The binder covers a patch of strands and neighbouring helical surface on a SnoaL-like domain-containing protein from Thermomonosporaceae. It is a nanobody of 124 residues, numbered sequentially along the chain. Every structure and binding outcome here is computed, and none is measured.

Target sequence: MSDLYVPMPGAPALATEPPPTYEHPNVTLLKDGYTAFAKGDMDLIRGLLADDVVHRVPGRGPVCGEYRTPEEVLGFYVRLFELSGGTFHTEPYSVMANDEHGAALVQTYAERPGRILDGRAVDLFRIRDGKITEIRTLAEDQYADDAFWS

Starting binder: QVQLVESGGGLVQAGGSLTLSCVASGRTSDLVGYGWFRQAPGKEREFVAAIGWLTGVTNYADSVKGRFTISRDDAKNTVYLQMNSLKPEETAVYYCAASRSPRPRLVPSVVDYWGQGTQVTVSS

The two are predicted to dock like this:
Amino acid sequence: MSDLYVPMPGAPALATEPPPTYEHPNVTLLKDGYTAFAKGDMDLIRGLLADDVVHRVPGRGPVCGEYRTPEEVLGFYVRLFELSGGTFHTEPYSVMANDEHGAALVQTYAERPGRILDGRAVDLFRIRDGKITEIRTLAEDQYADDAFWS
Amino acid sequence: QVQLVESGGGLVQAGGSLTLSCVASGRTSDLVGYGWFRQAPGKEREFVAAIGWLTGVTNYADSVKGRFTISRDDAKNTVYLQMNSLKPEETAVYYCAASRSPRPRLVPSVVDYWGQGTQVTVSS
């Protein structure tokens, strides 16, 4: 009985009406995070971090390691600003997410005496209940990043 | 290859307003910084304004702060410069600039692509 009821393509009638444009809420969350980071809004950033957040920075440089808790993660961001004289900036050019994971392709800039960082990276995210639980930053050239922060 | 095409320049009276547009086309997907520079006759090209494409964070030269507004329209791949309360000393060729560098204040050495420029003339 129900097998004979195959809907005709009423969806093509929807082709005369523009489809709804949706952005996954976690894409919006990550974009808001980058905007807050660019503005130095530490309170907004803290509000996006889960209490059990970890930020992992691979490599061998002095800023590499694991930063556990919102306080340690924010402290890490403050250290990056201090080391770079306030010039550290990350601008995403592609942000992707589903219910549990996110990724951002970013361009990163920073200055220190006699050194410039101007390169690409990928930030990977785990997200739970509208909060970031893990961040992993993967530089295109980790050797250059380690040297810059040394 | 990337092309930047400016429009909206022209003659305006002092105190007037103009909106400049810059349409970017080509392989723009990794360009993260857009901005405007200007060059008056006999002078070096100077920074006017910049915007981070995704974050929308803006930076302005001190001389234009509060009077000029940079913005973007993602769907049209277009950057705008709204110029209000124009002064005769702002007569210049205005250039759109695009960069892979997210440097908050662009300098010419980090600009990857330039437009051909649009003339703005502010008469007394």

At the outset, the binder's CDR1 loop lies by target Y93, CDR2 spans target E91 and the helix, and CDR3 reaches target Y109 and D118. Substitutions are always in the binder, and each design builds on the current lead.

## L54M

In CDR2, L54 rests against target K31 and P92, with a backbone hydrogen bond to E91. Is L54M likely to gain or lose affinity?

Prediction: Likely to gain, and this design becomes the current lead. Methionine keeps those contacts and adds target Y93, probably because its flexible chain reaches further. Binder D30 also gains a salt bridge to target R120.

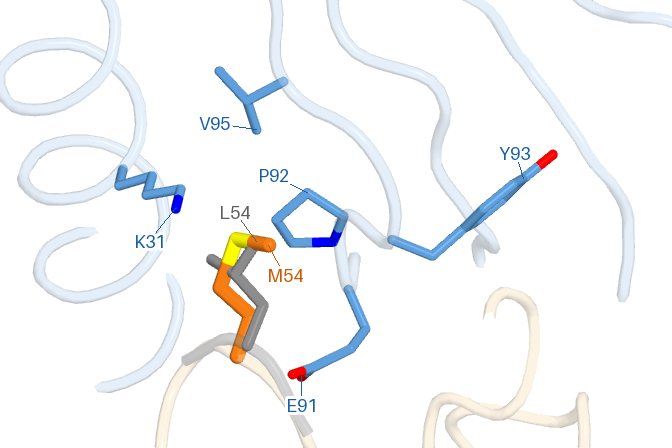
L54M beside target K31, E91, P92 and Y93, with the old side chain gray, the new one orange and the target blue. Throughout, dashed lines are the polar contacts of just the one model drawn; only those that persist from model to model count as bonds in the text.

## T55S

Binder T55 touches target T35, A38 and E91, and hydrogen-bonds to E91 through both backbone and side chain. What would you expect from T55S?

Prediction: Expect weaker binding. Serine preserves the hydrogen bonds but loses the packing, which suggests that threonine's methyl group matters alongside its hydroxyl.

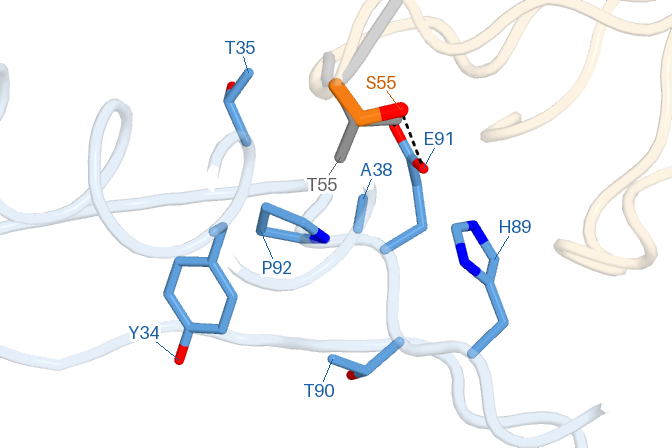
T55S with target T35, A38 and E91.

## M54W, R100S and P102V

Binder M54 meets target K31, P92 and Y93. In CDR3, R100 sits near the like-charged target R120, and P102 lies against target H89, Q107, T108 and Y109. Could M54W, R100S and P102V together cost some grip?

Prediction: Yes, the modelled grip loosens. Tryptophan adds a hydrogen bond to the target P92 backbone, and serine removes the charge conflict. However, valine contacts only target H89 and E91, and binder R103 loses its hydrogen bond to target Y109. The CDR3 losses may outweigh the gains, though no substitution is isolated.

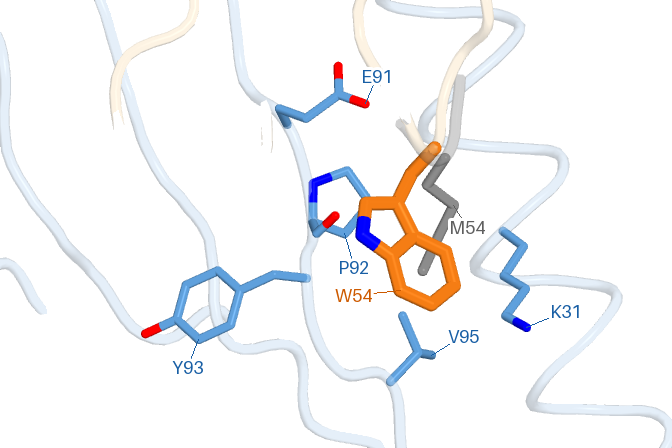
M54W with target K31, E91, P92 and Y93.

## S29F and M54F

In CDR1, S29 only grazes target Y93, which binder M54 touches along with target K31 and P92. How should S29F with M54F compare with the current lead?

Prediction: Likely improved, and both substitutions carry forward. F29 settles against target Y93, while F54 contacts target P92 and Y93. Surrounding the tyrosine with aromatic rings plausibly offsets the loss of binder W53's backbone bond to target E91, but the credit cannot be divided.

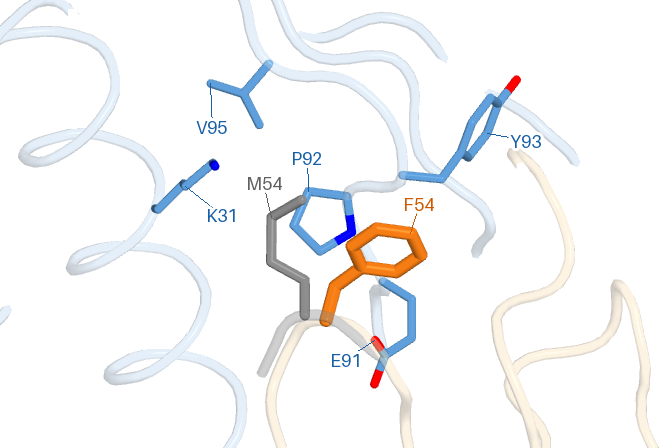
M54F with target K31, E91, P92 and Y93.

## D30I and G52S

Binder D30 touches target Y93 and forms a salt bridge with R120, while G52 in CDR2 just brushes target E91. Is affinity likely to rise or fall with D30I and G52S?

Prediction: Likely to fall sharply. Isoleucine contacts target Y93 and R120 but cannot pair with the charge, and serine makes only faint contact with target H89 and E91. The lost salt bridge is a plausible cause, although serine may contribute.

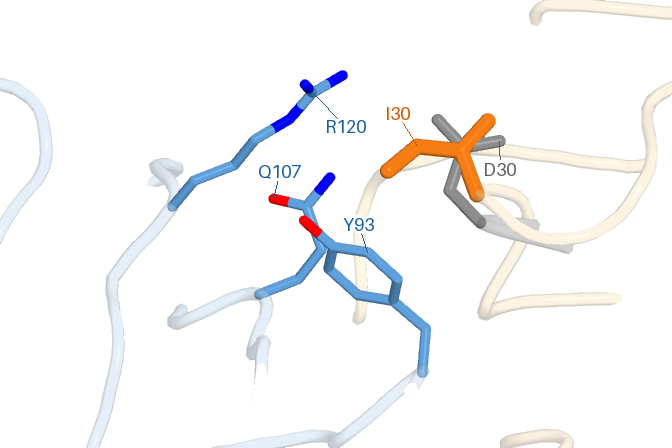
D30I with target Y93, Q107 and R120.

## W53I, R100S and R103E

Binder W53 skims target E91, and R100 lies near target R120. Binder R103 rests on and hydrogen-bonds to target Y109, and forms a salt bridge with E111. What would you expect from W53I, R100S and R103E?

Prediction: Expect much weaker binding, with no reliable placement of the binder. Putting glutamate near target E111 could turn attraction into repulsion, but the other substitutions may share the blame.

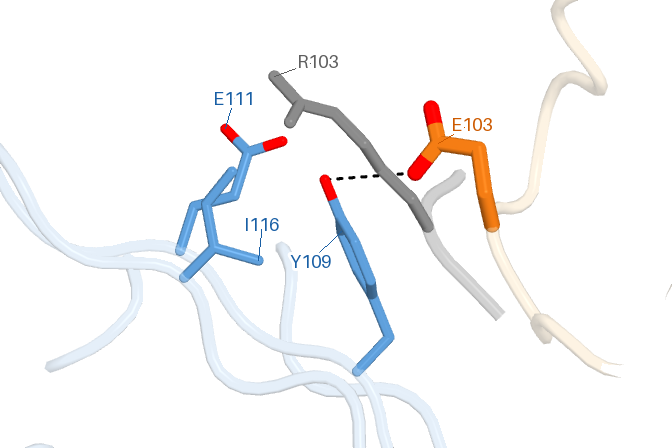
R103E with target Y109, E111 and I116.

## T55H

Binder T55 sits against target A38 and E91, hydrogen-bonding to the latter. Could T55H cost the binder some of its grip?

Prediction: Yes, the computed grip loosens greatly, and the binding arrangement becomes uncertain. A histidine ring is probably too bulky for this spot between helix and strand.

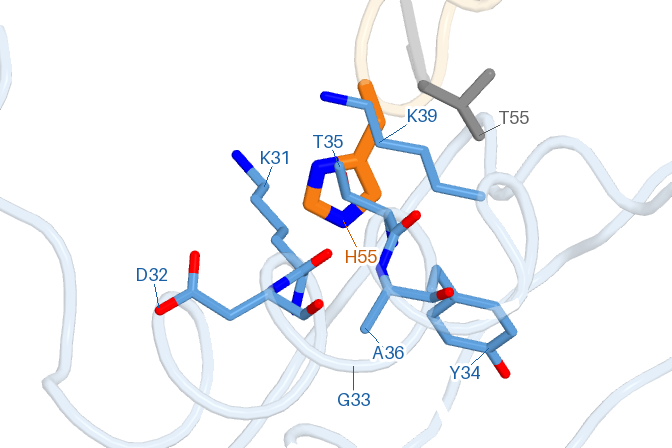
T55H laid onto the earlier design's pose, near target Y34, T35 and K39.

## F29N and R100S

Binder F29 leans on target Y93, and R100 remains close to target R120. What is the expected outcome of F29N with R100S?

Prediction: Likely impaired. Asparagine hardly reaches target Y93, and binder D30 loses its contact there too. Serine removes the like-charge pairing but only skims target Q107. Any electrostatic relief seems too small to replace the aromatic packing.

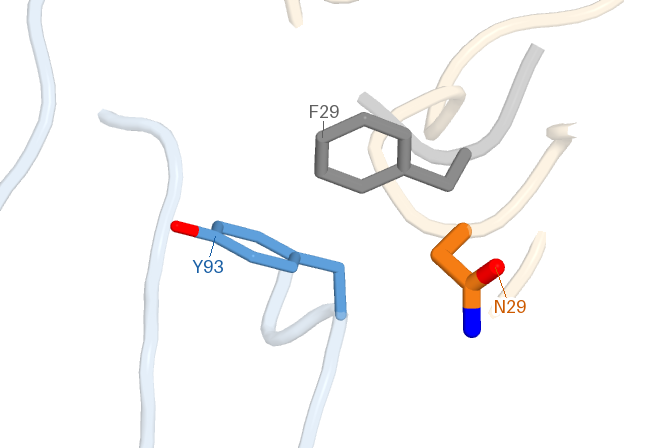
F29N beside target Y93.

## V107P

Binder V107, in CDR3, makes no lasting contact with the target. Is V107P likely to gain or lose affinity?

Prediction: Likely neither, and the current lead stays. Proline also remains clear of the target, and the loop apparently tolerates its rigidity.

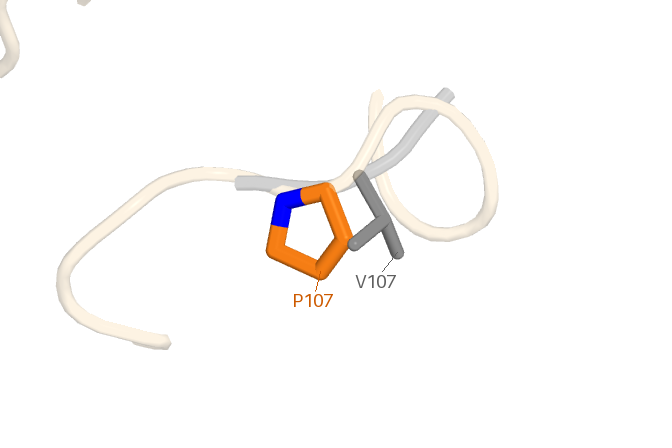
V107P, with no target residue close enough to draw.

## G33N, G52L and P102A

Binder G33, in CDR1, has no steady target contact, G52 grazes target E91, and P102 lies against target E91, Q107, T108 and Y109. What would you expect from G33N, G52L and P102A?

Prediction: Expect stronger binding, and all three enter the current lead. Leucine fills space against target H89 and E91. Alanine keeps the target Q107 contact and gains a backbone hydrogen bond to D118, plausibly because it has the amide hydrogen that proline lacks. N33 makes no steady contact. These gains appear to outweigh losses such as binder R103's salt bridge to target E111.

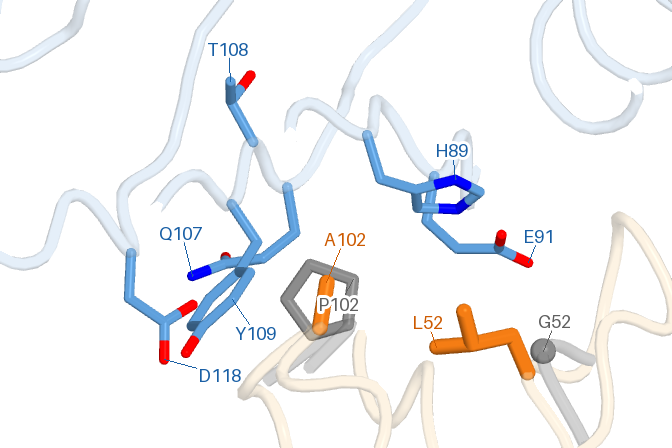
P102A and G52L with target H89, E91, Q107 and D118.

## T55I and R103Y

Binder T55 touches target A38, H89 and E91, with hydrogen bonds to E91. Binder R103 rests on and hydrogen-bonds to target Y109. Could T55I with R103Y weaken the grip?

Prediction: Yes, a large loss is expected. Isoleucine keeps the target A38 contact and the backbone bond, but has no hydroxyl for E91. Tyrosine touches target Y109 and I116 without the hydrogen bond. Nonpolar contact seems a poor replacement for these polar links, though either substitution could dominate.

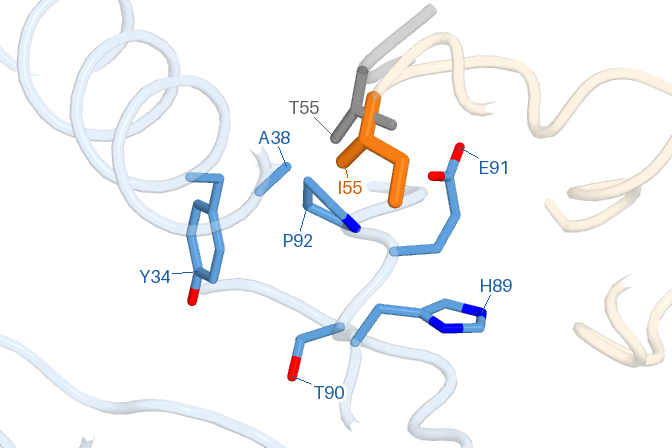
T55I with target A38, H89 and E91.

## L52K

Binder L52 nestles against target H89 and E91. How should L52K compare with the current lead?

Prediction: Likely comparable, so leucine stays. Lysine contacts the same residues with no salt bridge to target E91, suggesting that its hydrocarbon stem stands in for leucine. Binder A102 loses its bond to target D118, while F54 gains contact with target V95.

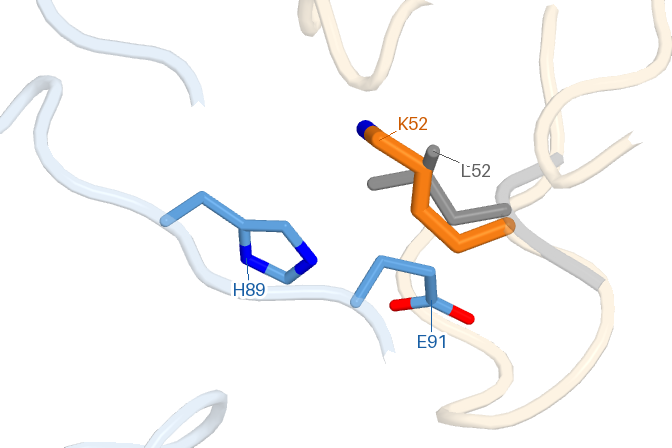
L52K with target H89 and E91.

## L52A

Again the starting point is binder L52, against target H89 and E91. Is L52A likely to gain or lose affinity?

Prediction: Likely to lose. Alanine scarcely reaches either residue. Binder A102's bond to target D118 also disappears, but lysine loses that bond without a net penalty, so the missing bulk is the likelier explanation.

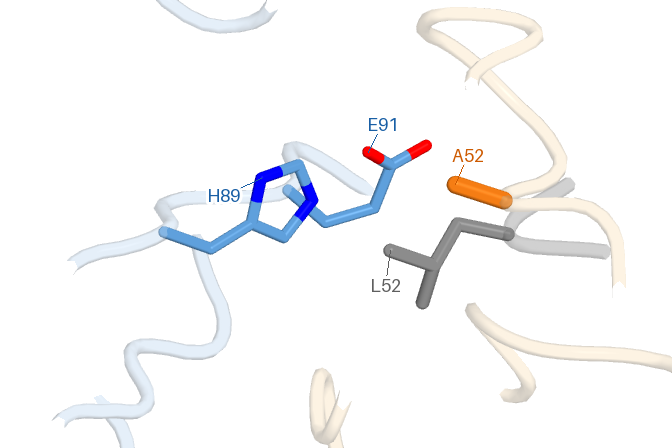
L52A with target H89 and E91.

## F29L, T55A and A102L

Binder F29 contacts target Y93, and T55 hydrogen-bonds to target E91. Binder A102 touches target Q107 and bonds to D118 through its backbone. What would you expect from F29L, T55A and A102L?

Prediction: Expect far weaker binding, with no dependable model of the complex. All three loops change, so the cause is unresolved, though losing threonine fits the other results at position 55.

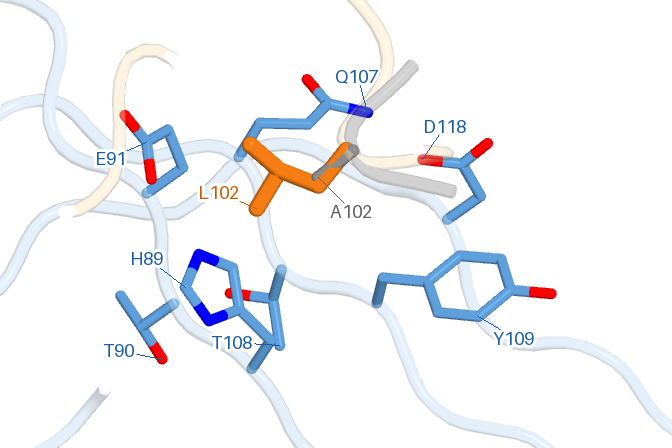
A102L laid onto the earlier design's pose, near target Q107, Y109 and D118.

## L52H and V57I

Binder L52 contacts target H89 and E91, while V57, also in CDR2, lightly brushes target A38 and H89. Could L52H with V57I cost some grip?

Prediction: Yes, the modelled grip loosens. Histidine keeps leucine's contacts and adds a hydrogen bond to target H89, and isoleucine settles against target A38. Binder A102 loses its bond to target D118, but so it does with L52K, leaving the decline poorly explained by contacts.

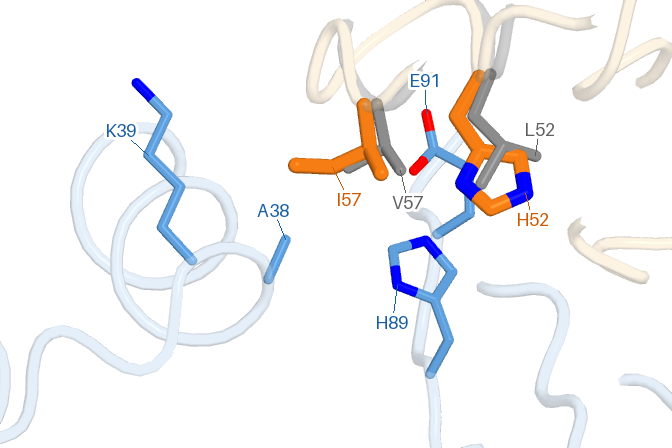
L52H and V57I with target A38, H89 and E91.

## N33K, L52S and A102I

Binder N33 has no steady target partner, L52 meets target H89 and E91, and A102 touches target Q107 and bonds to D118. What is the expected outcome of N33K, L52S and A102I?

Prediction: Likely impaired. K33 finds no steady partner, and serine only grazes target H89 and E91. Isoleucine spreads across target H89, E91, Q107 and Y109 but lacks the D118 bond. Shrinking residue 52 may account for some of the loss, as with L52A.

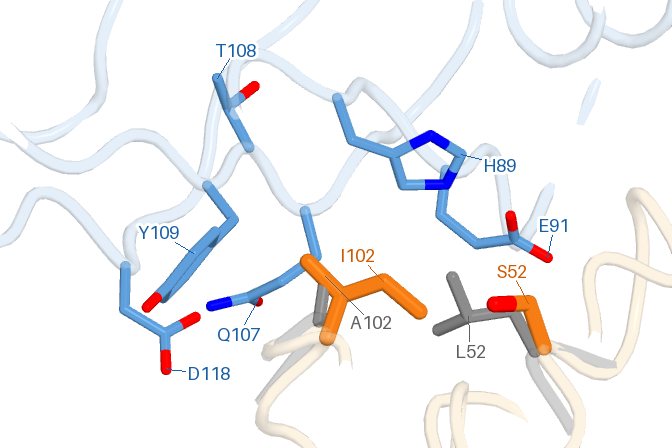
A102I and L52S with target H89, E91, Q107, Y109 and D118.

## What this target wants

The best design overall carries S29F, G33N, G52L, L54F and P102A. Its interface is modelled with confidence, and it is predicted to bind far better than the starting nanobody.

Final binder: QVQLVESGGGLVQAGGSLTLSCVASGRTFDLVNYGWFRQAPGKEREFVAAILWFTGVTNYADSVKGRFTISRDDAKNTVYLQMNSLKPEETAVYYCAASRSARPRLVPSVVDYWGQGTQVTVSS

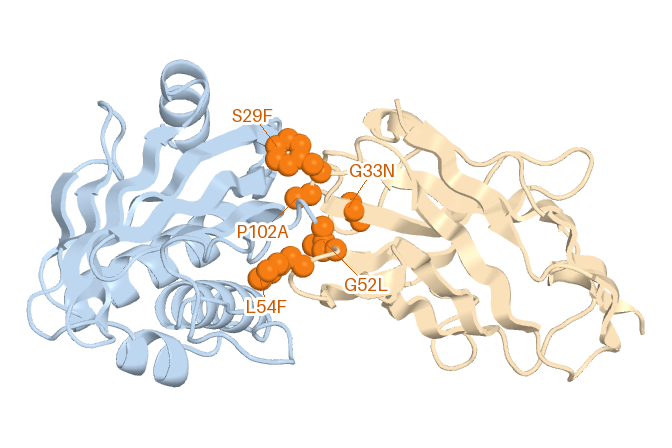
The final complex, with the target pale blue, the binder pale orange and the side chains that differ from the start as orange spheres.

In CDR2, the predictions favor threonine at 55, which combines close packing with hydrogen bonds to target E91. They favor leucine at 52, or equally lysine, against target H89 and E91, and methionine or phenylalanine at 54 beside target P92.

In CDR1, they favor phenylalanine at 29 and valine at 32 against target Y93, with aspartate at 30 pairing with target R120. In CDR3, they favor S101 and a small residue at 102 bonding to target D118, with R103 and P104 against target Y109. Support for binder positions 29, 30, 102 and 103 comes from combined substitutions, while 32, 101 and 104 are never varied.

The predictions argue against replacing T55, shrinking residue 52, or giving up the charges at 30 and 103. Larger nonpolar residues at 102 and serine at 100 appear only in designs expected to bind more weakly, although neither is tried alone.